A phenylalanine sits amid the mostly helical binding site on this MarR family DNA-binding transcriptional regulator from Pseudonocardiaceae, with small hydrophobic residues to one side and charged ones to the other.

Target sequence: MDGRRSGSRADQRDPHLVGQVAALLFEVVDRSRRVYGEAVVDEGLTELQWLVLRRLRDESEAPPIGHLVDWLNTEPPTVTALVDRLQARGLVDRRPDPRDRRLRRIHLTDAARDVLAKIDAKASAQSPCRVLGADELATLRDILARMLDRDADQ

Starting design, a 70-residue minibinder: SRLTPAEAANAEIFRIIGDFFRFMSRLRQKVGLAAEASGDEDFRRRGEAEVERVYEERFREARAEISRLL

Computed backbone of the complex, before any changes:
């Protein structure tokens, strides 16, 4: 049995505090987006290019271009143009799939990994979370995880 | 539904925030894809500037409305 029952009757779930927290989270997210936006522009990327590169970094296997077409839900020529521009900048490579030579897969280059790491480093250094100590960050992480229902089970 | 006034205000706050992010996410993607389709660097820069201007305006409006609901 978990201990979710209320503590103090007088302080439990103040609706005004709920609204204040929502408003503060909205501003924190805005600040965080600005920090990332500046870092992305500093590296010469569009937001869409950055989004695609991050997605490619997170894939366990380099995807075919059709995967990106499906993910972006747009016209194949538009995705081809995007990939061509990334390739021209040395950020991705098209390589034959070893199991099916008709299939081309989109691989991140080391240059792209370096650019993404620079963006992440700049964003971390300017994050609104930078003012928090280690204990505060751990507490905040745990609070946010509960708010996102990470421990909910069925 | 029979929400208290504070609960009704909070529901509206959450709606404002959700609508803001949904609209901005869709606008950024649409403008980004149009820029890639065009291949025109000036078009891309103008689109990005316009998205930023819209973001600032809508964020300010959303924050002000949320503040009135608090």
């Amino acid at each position: 049995m978990d201990g979710r029952r209320s503590g103090s009757r007088a302080d439990q779930r103040d609706p005004h505090l709920v609204g204040q927290v929502a408003a503060l989270l909205f501003e924190v997210v805005d600040r965080s987006r600005r920090v990332y936006g500046e870092a992305v522009v500093d590296e010469g990327l569009t937001e869409l290019q950055w989004l695609v590169l991050r997605r490619l970094r997170d894939e366990s296997e380099a995807p075919p271009i059709g995967h990106l077409v499906d993910w972006l839900n747009t016209e194949p020529p538009t995705v081809t143009a995007l990939v061509d521009r990334l390739q021209a900048r040395g950020l991705v490579d098209r390589r034959p799939d070893p199991r099916d030579r008709r299939l081309r897969r989109i691989h991140l280059t080391d240059a792209a990994r370096d650019v993404l790491a620079k963006i992440d480093a700049k964003a971390s250094a300017q994050s609104p979370c930078r003012v928090l100590g280690a204990d505060e960050l751990a507490t905040l992480r745990d609070i946010l995880a509960r708010m996102l229902d990470r421990d909910a089970d069925q | 539904s029979r929400l208290t006034p504070a609960e009704a205000a909070n529901a509206e706050i959450f709606r404002i925030i959700g609508d803001f992010f949904r609209f901005m996410s869709r606008l950024r993607q649409k403008v980004g894809l149009a820029a890639e389709a065009s291949g025109d660097e000036d078009f891309r820069r103008r689109g990005e500037a316009e998205v930023e201007r819209v973001y600032e305006e809508r964020f300010r409006e959303a924050r002000a409305e949320i503040s009135r609901l608090l």

The binder's two helices surrounded that ring, the target's F26, and reached toward a second patch around target L48 and R85. All structures and binding effects here came from computation, not experiment. Each trial mutated the parent, meaning the best binder so far, and mutations were kept only where noted.

## Trial 1: A62L/E65F

On the binder's second helix, A62 rested against target F26, while E65 had no lasting partner. The binder bearing A62L/E65F was predicted to underperform the parent. L62 still met F26, but F65 found nothing to touch, so the added bulk apparently bought little.

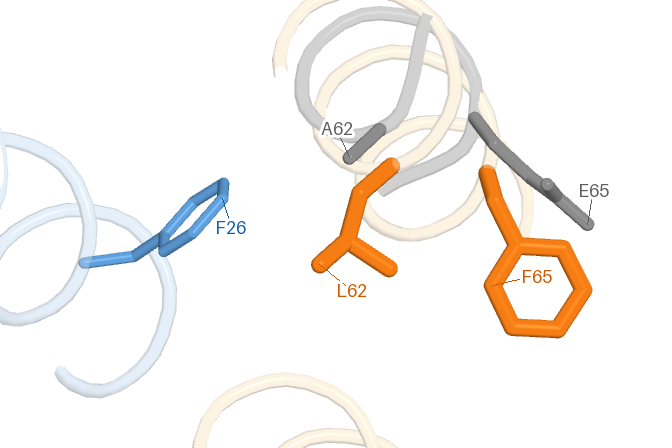
A62L and E65F near target F26, with old side chains in gray, new ones in orange and target residues in blue. Dashes in these pictures mark polar contacts in a single prediction; the text goes by what most predictions agree on, which may be fewer bonds.

## Trial 2: F20K/E56W

F20, on the first helix, leaned on target F26, and E56 formed a salt bridge with target R34. In the presence of F20K/E56W, predicted binding appeared greatly diminished. No reliable bound arrangement emerged. Losing either the aromatic contact or the charge pair could have been responsible.

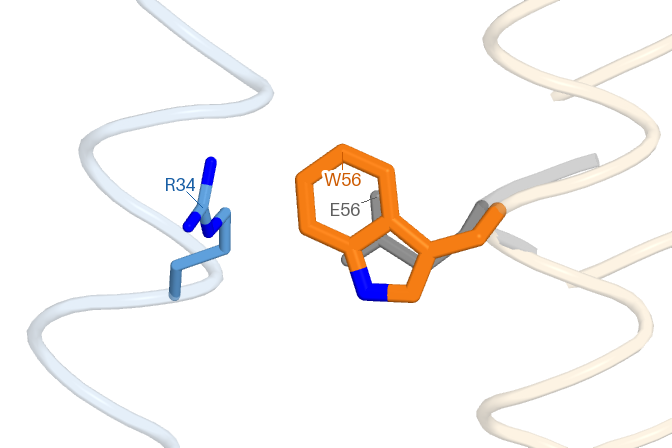
E56W beside target R34.

## Trial 3: F21L/I66L

F21 covered target F26 and V29, and I66 lay against target A23 and F26. With F21L/I66L in place, the modelled target was engaged far worse than by the parent, and the binder's placement became uncertain. Both swaps preserved hydrophobicity, which suggests that shape mattered at one or both positions.

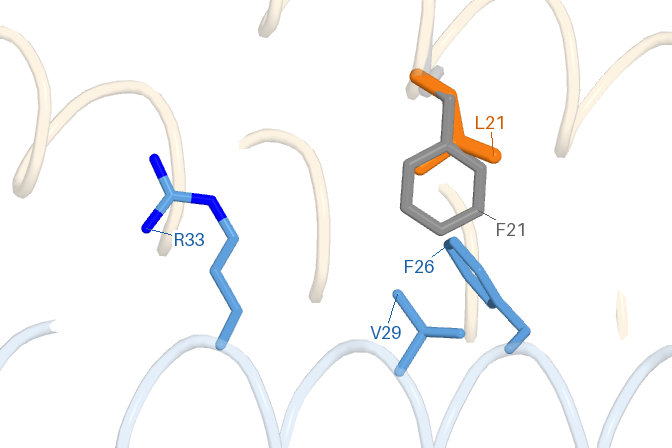
F21L with target F26, V29 and R33.

## Trial 4: V54I/F59K

V54 made no steady contact, whereas F59 spanned target F26, E27 and D30. V54I/F59K in the binder was expected to leave affinity about intact. I54 stayed clear of the target. K59 still touched F26 and formed a salt bridge with D30, perhaps offsetting the lost ring, though it also approached the positive target R34.

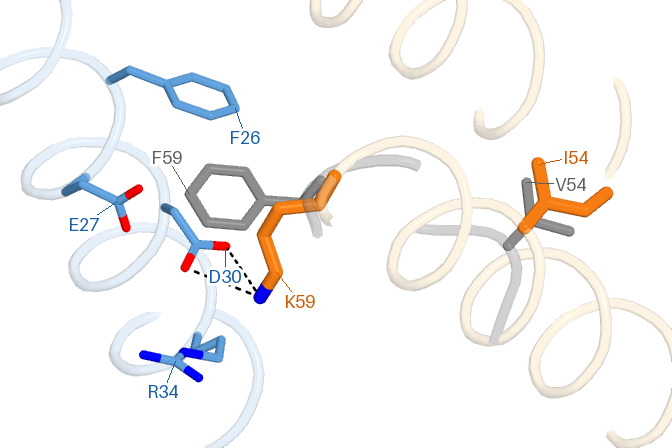
F59K and V54I with target F26, E27, D30 and R34.

## Trial 5: L33A/Y55A

The binder's L33 nestled among target L48, T74 and T78, and Y55 hydrogen-bonded to target D30. Due to L33A/Y55A, the predicted interaction was undermined. A33 only grazed T78 and A55 lost its hold, so both side chains were probably too short for the job.

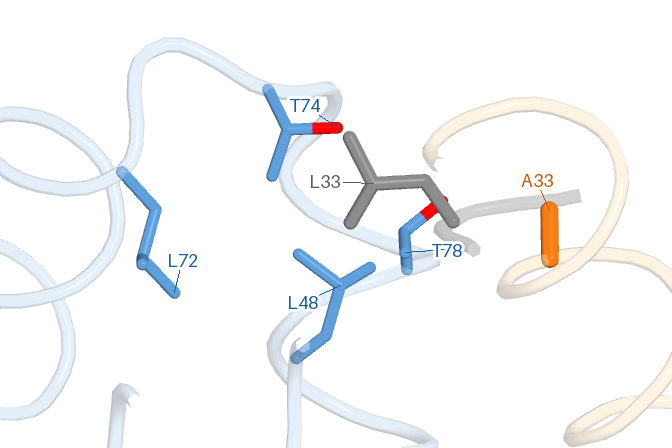
L33A with target L48, L72, T74 and T78.

## Trial 6: A6N/E36R

A6 touched target P15. E36, late in the first helix, lay against target L82 and held target R85 through a salt bridge and a backbone hydrogen bond. The binder bearing A6N/E36R fell far short of the parent in the prediction, with no dependable docking. Arginine facing arginine plausibly caused repulsion, although N6 may have contributed.

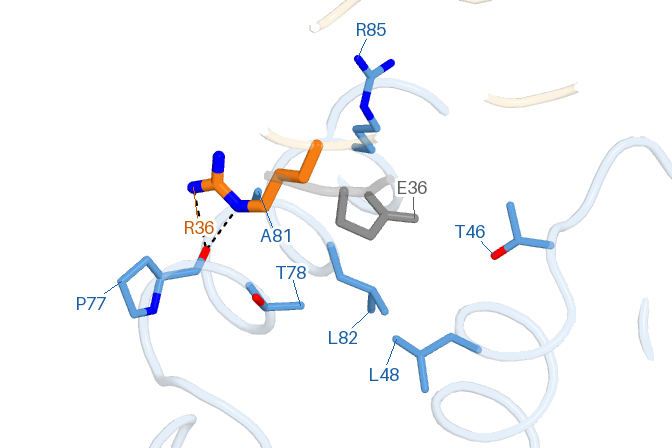
E36R among target L48, T78, L82 and R85.

## Trial 7: E36Q/A62W

This pair changed E36, the partner of target R85, and A62, the small neighbor of target F26. In the presence of E36Q/A62W, computed binding appeared sharply diminished. The complex could not be modelled convincingly. Glutamine keeps glutamate's shape without its charge, and tryptophan might crowd F26, so either was a suspect.

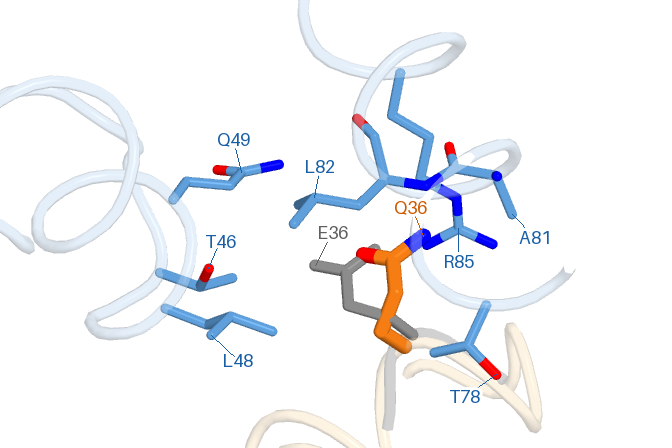
E36Q among target L48, T78, L82 and R85.

## Trial 8: R44E/L70F

R44 rested on target T46, and the binder's terminal L70 on target G19 and Q20. With R44E/L70F in place, predicted engagement was much poorer than the parent's. Both positions kept their partners, and F70 also reached target A23, which the binder's I66 no longer touched. These modest shifts did not explain so large a drop.

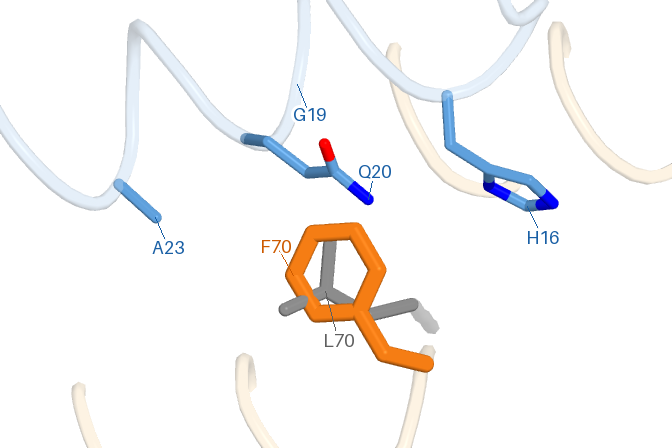
L70F with target H16, G19, Q20 and A23.

## Trial 9: A35E/E36L

A35 brushed target R85, beside the salt bridge made by E36. A35E/E36L in the binder was expected to lower affinity substantially. L36 only skimmed target T78 and R85, and E35 found no stable partner. Moving the acid back one position apparently could not replace the original pairing.

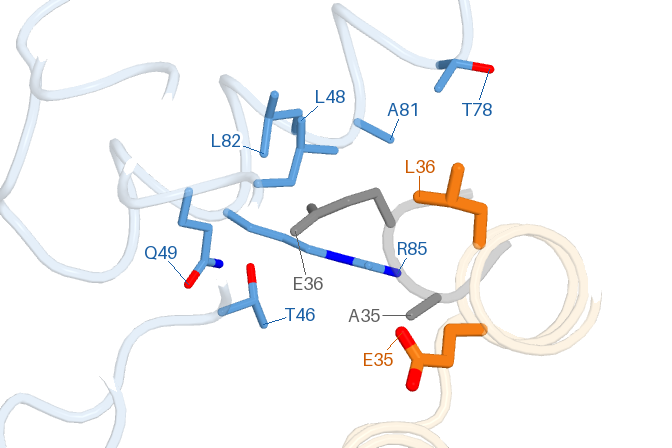
E36L and A35E near target T78, L82 and R85.

## Trial 10: F20Y/L33M

F20 bordered target F26, while L33 sat in the patch around target L48. Due to F20Y/L33M, the modelled interaction was weakened. M33 added target L72 to its contacts. Y20 kept F26 and hydrogen-bonded to target D30, but the binder's Y55 lost its own bond to D30. The new hydroxyl may simply have displaced an existing partner.

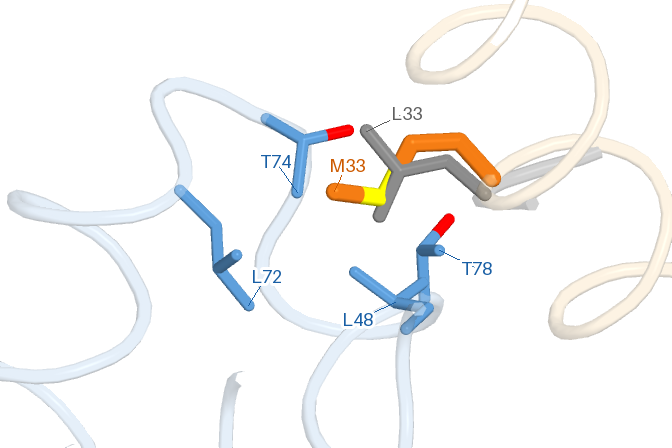
L33M with target L48, L72, T74 and T78.

## Trial 11: E56R/F59A

E56 paired with target R34, and F59 lay across target F26, E27 and D30. The binder bearing E56R/F59A was computed to underperform the parent. R56 had no lasting contact, and A59 scarcely reached F26. A new salt bridge from the binder's R63 to D30 seemingly could not cover those losses.

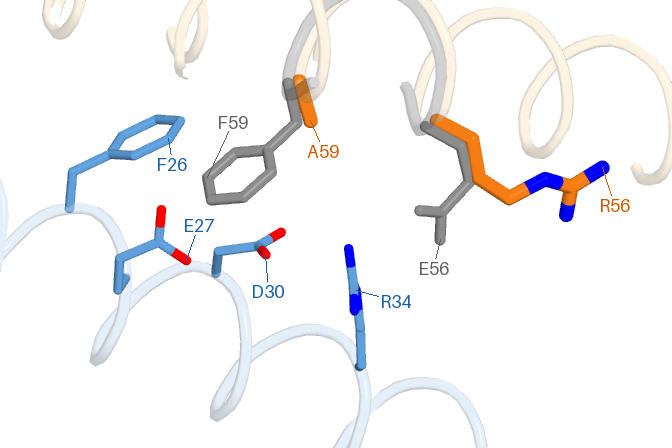
F59A and E56R with target F26, E27, D30 and R34.

## Trial 12: R44E/F59L

R44, which touched target T46, changed along with F59, the ring beside target F26. In the presence of R44E/F59L, predicted binding appeared diminished. E44 hardly met T46, and L59 kept F26 and target D30 but missed E27. Leucine offered neither the ring's breadth nor lysine's charge, though R44E could equally have been the cause.

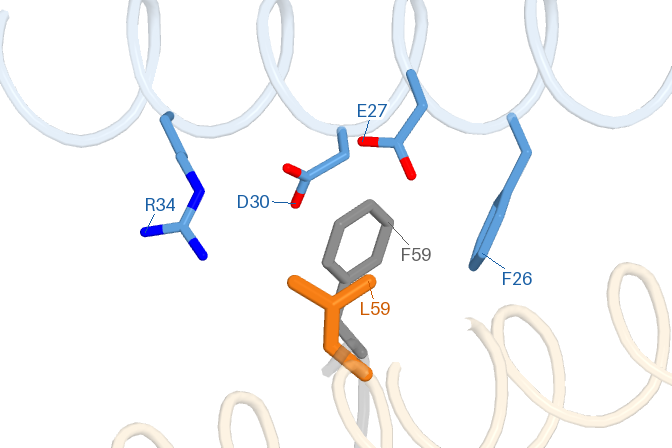
F59L with target F26, E27, D30 and R34.

## Trial 13: F21I/E36M

F21 contacted target F26 and V29, and E36 held target L82 and R85. With F21I/E36M in place, the modelled target was engaged worse than by the parent. I21 lost both partners, and M36 retained only L82. Isoleucine probably lacked the reach, and methionine could not supply a salt bridge.

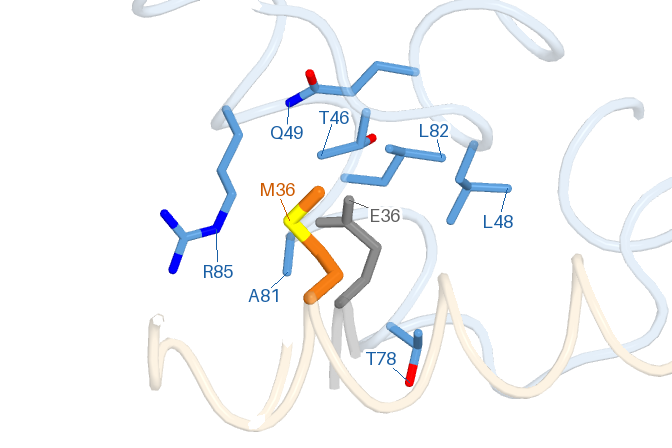
E36M among target L48, T78, L82 and R85.

## Trial 14: I17M/E52P

I17 fitted against target A22 and F26, while E52 lightly touched target R34. I17M/E52P in the binder was expected to lower affinity. M17 kept the same neighbors, and P52 made no steady contact. Proline lacks the backbone hydrogen a helix needs, so it may have disturbed the second helix.

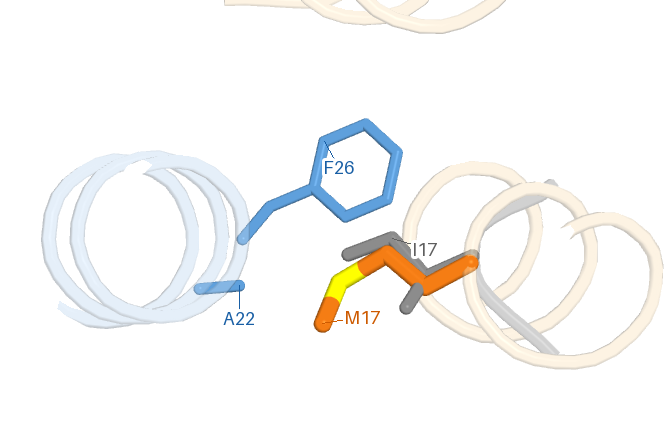
I17M with target A22 and F26.

## Trial 15: Q29L/E65T

Q29 hydrogen-bonded to the backbone of target L72, and E65 had no regular partner. Due to Q29L/E65T, the predicted interaction was reinforced, and this design became the parent. L29 only brushed target L48 and L72, and T65 remained free. Elsewhere, the binder's E36 gained contact with L48, while its E52 and Y55 bonded to target R33. The benefit may therefore have come from a subtle reseating of the binder.

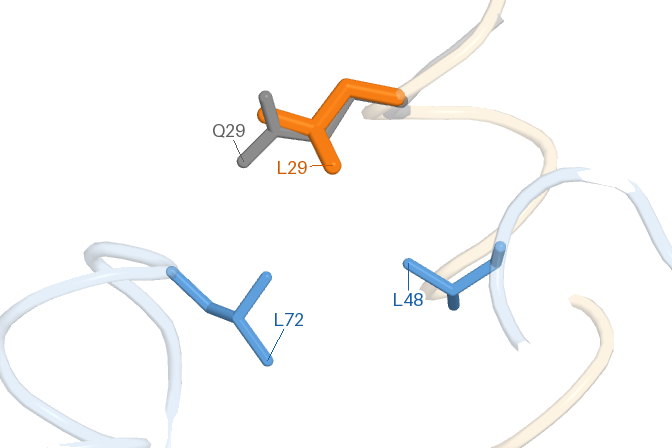
Q29L with target L48 and L72.

## Trial 16: G32A/V54I

In the new parent, G32 just grazed target L48, and V54 lacked a steady contact. The binder bearing G32A/V54I was predicted to outperform the parent, and both mutations were kept. A32 settled against L48, E36 gained target T78, and I54 still had no partner. Alanine's methyl group plausibly filled a gap while steadying the helix, though its effect was never isolated.

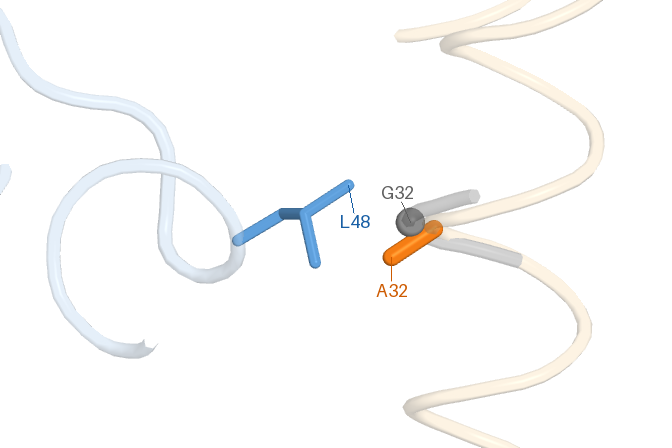
G32A beside target L48.

## What this target wants

The best design overall carried Q29L/G32A/V54I/E65T and had a confidently predicted interface.

Final sequence: SRLTPAEAANAEIFRIIGDFFRFMSRLRLKVALAAEASGDEDFRRRGEAEVERIYEERFREARATISRLL

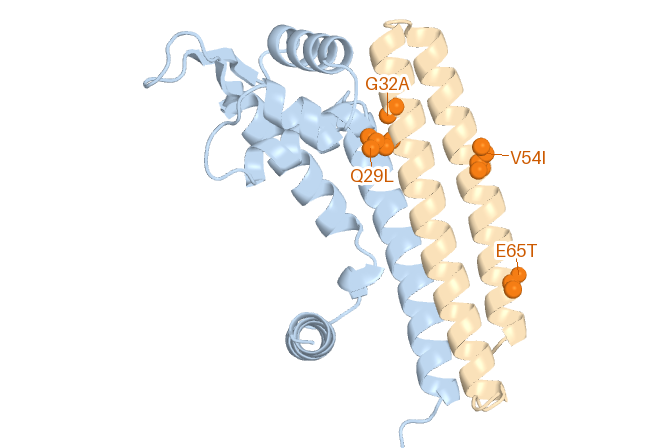
The final complex, with the target in pale blue, the binder in pale orange and side chains changed from the start as orange spheres.

Because mutations came in pairs, lessons about single positions remain inferences. The predictions favor a fitted hydrophobic shell around target F26, built from the binder's I17, F20, F21, F59, a small A62 and I66. Position 59 also accommodated lysine, paired with target D30. At the charged edge, they favor binder E52 and E56 facing target R33 and R34, with Y55 bonding to target D30 and R33.

Around target L48, the predictions favor binder L29, A32 and L33, with E36 holding target R85. Every pair that replaced that glutamate fared worse. They also argue against losing the ring at binder position 21, adding bulk at 62, reversing the charge at 44 or 56, and putting proline in the second helix.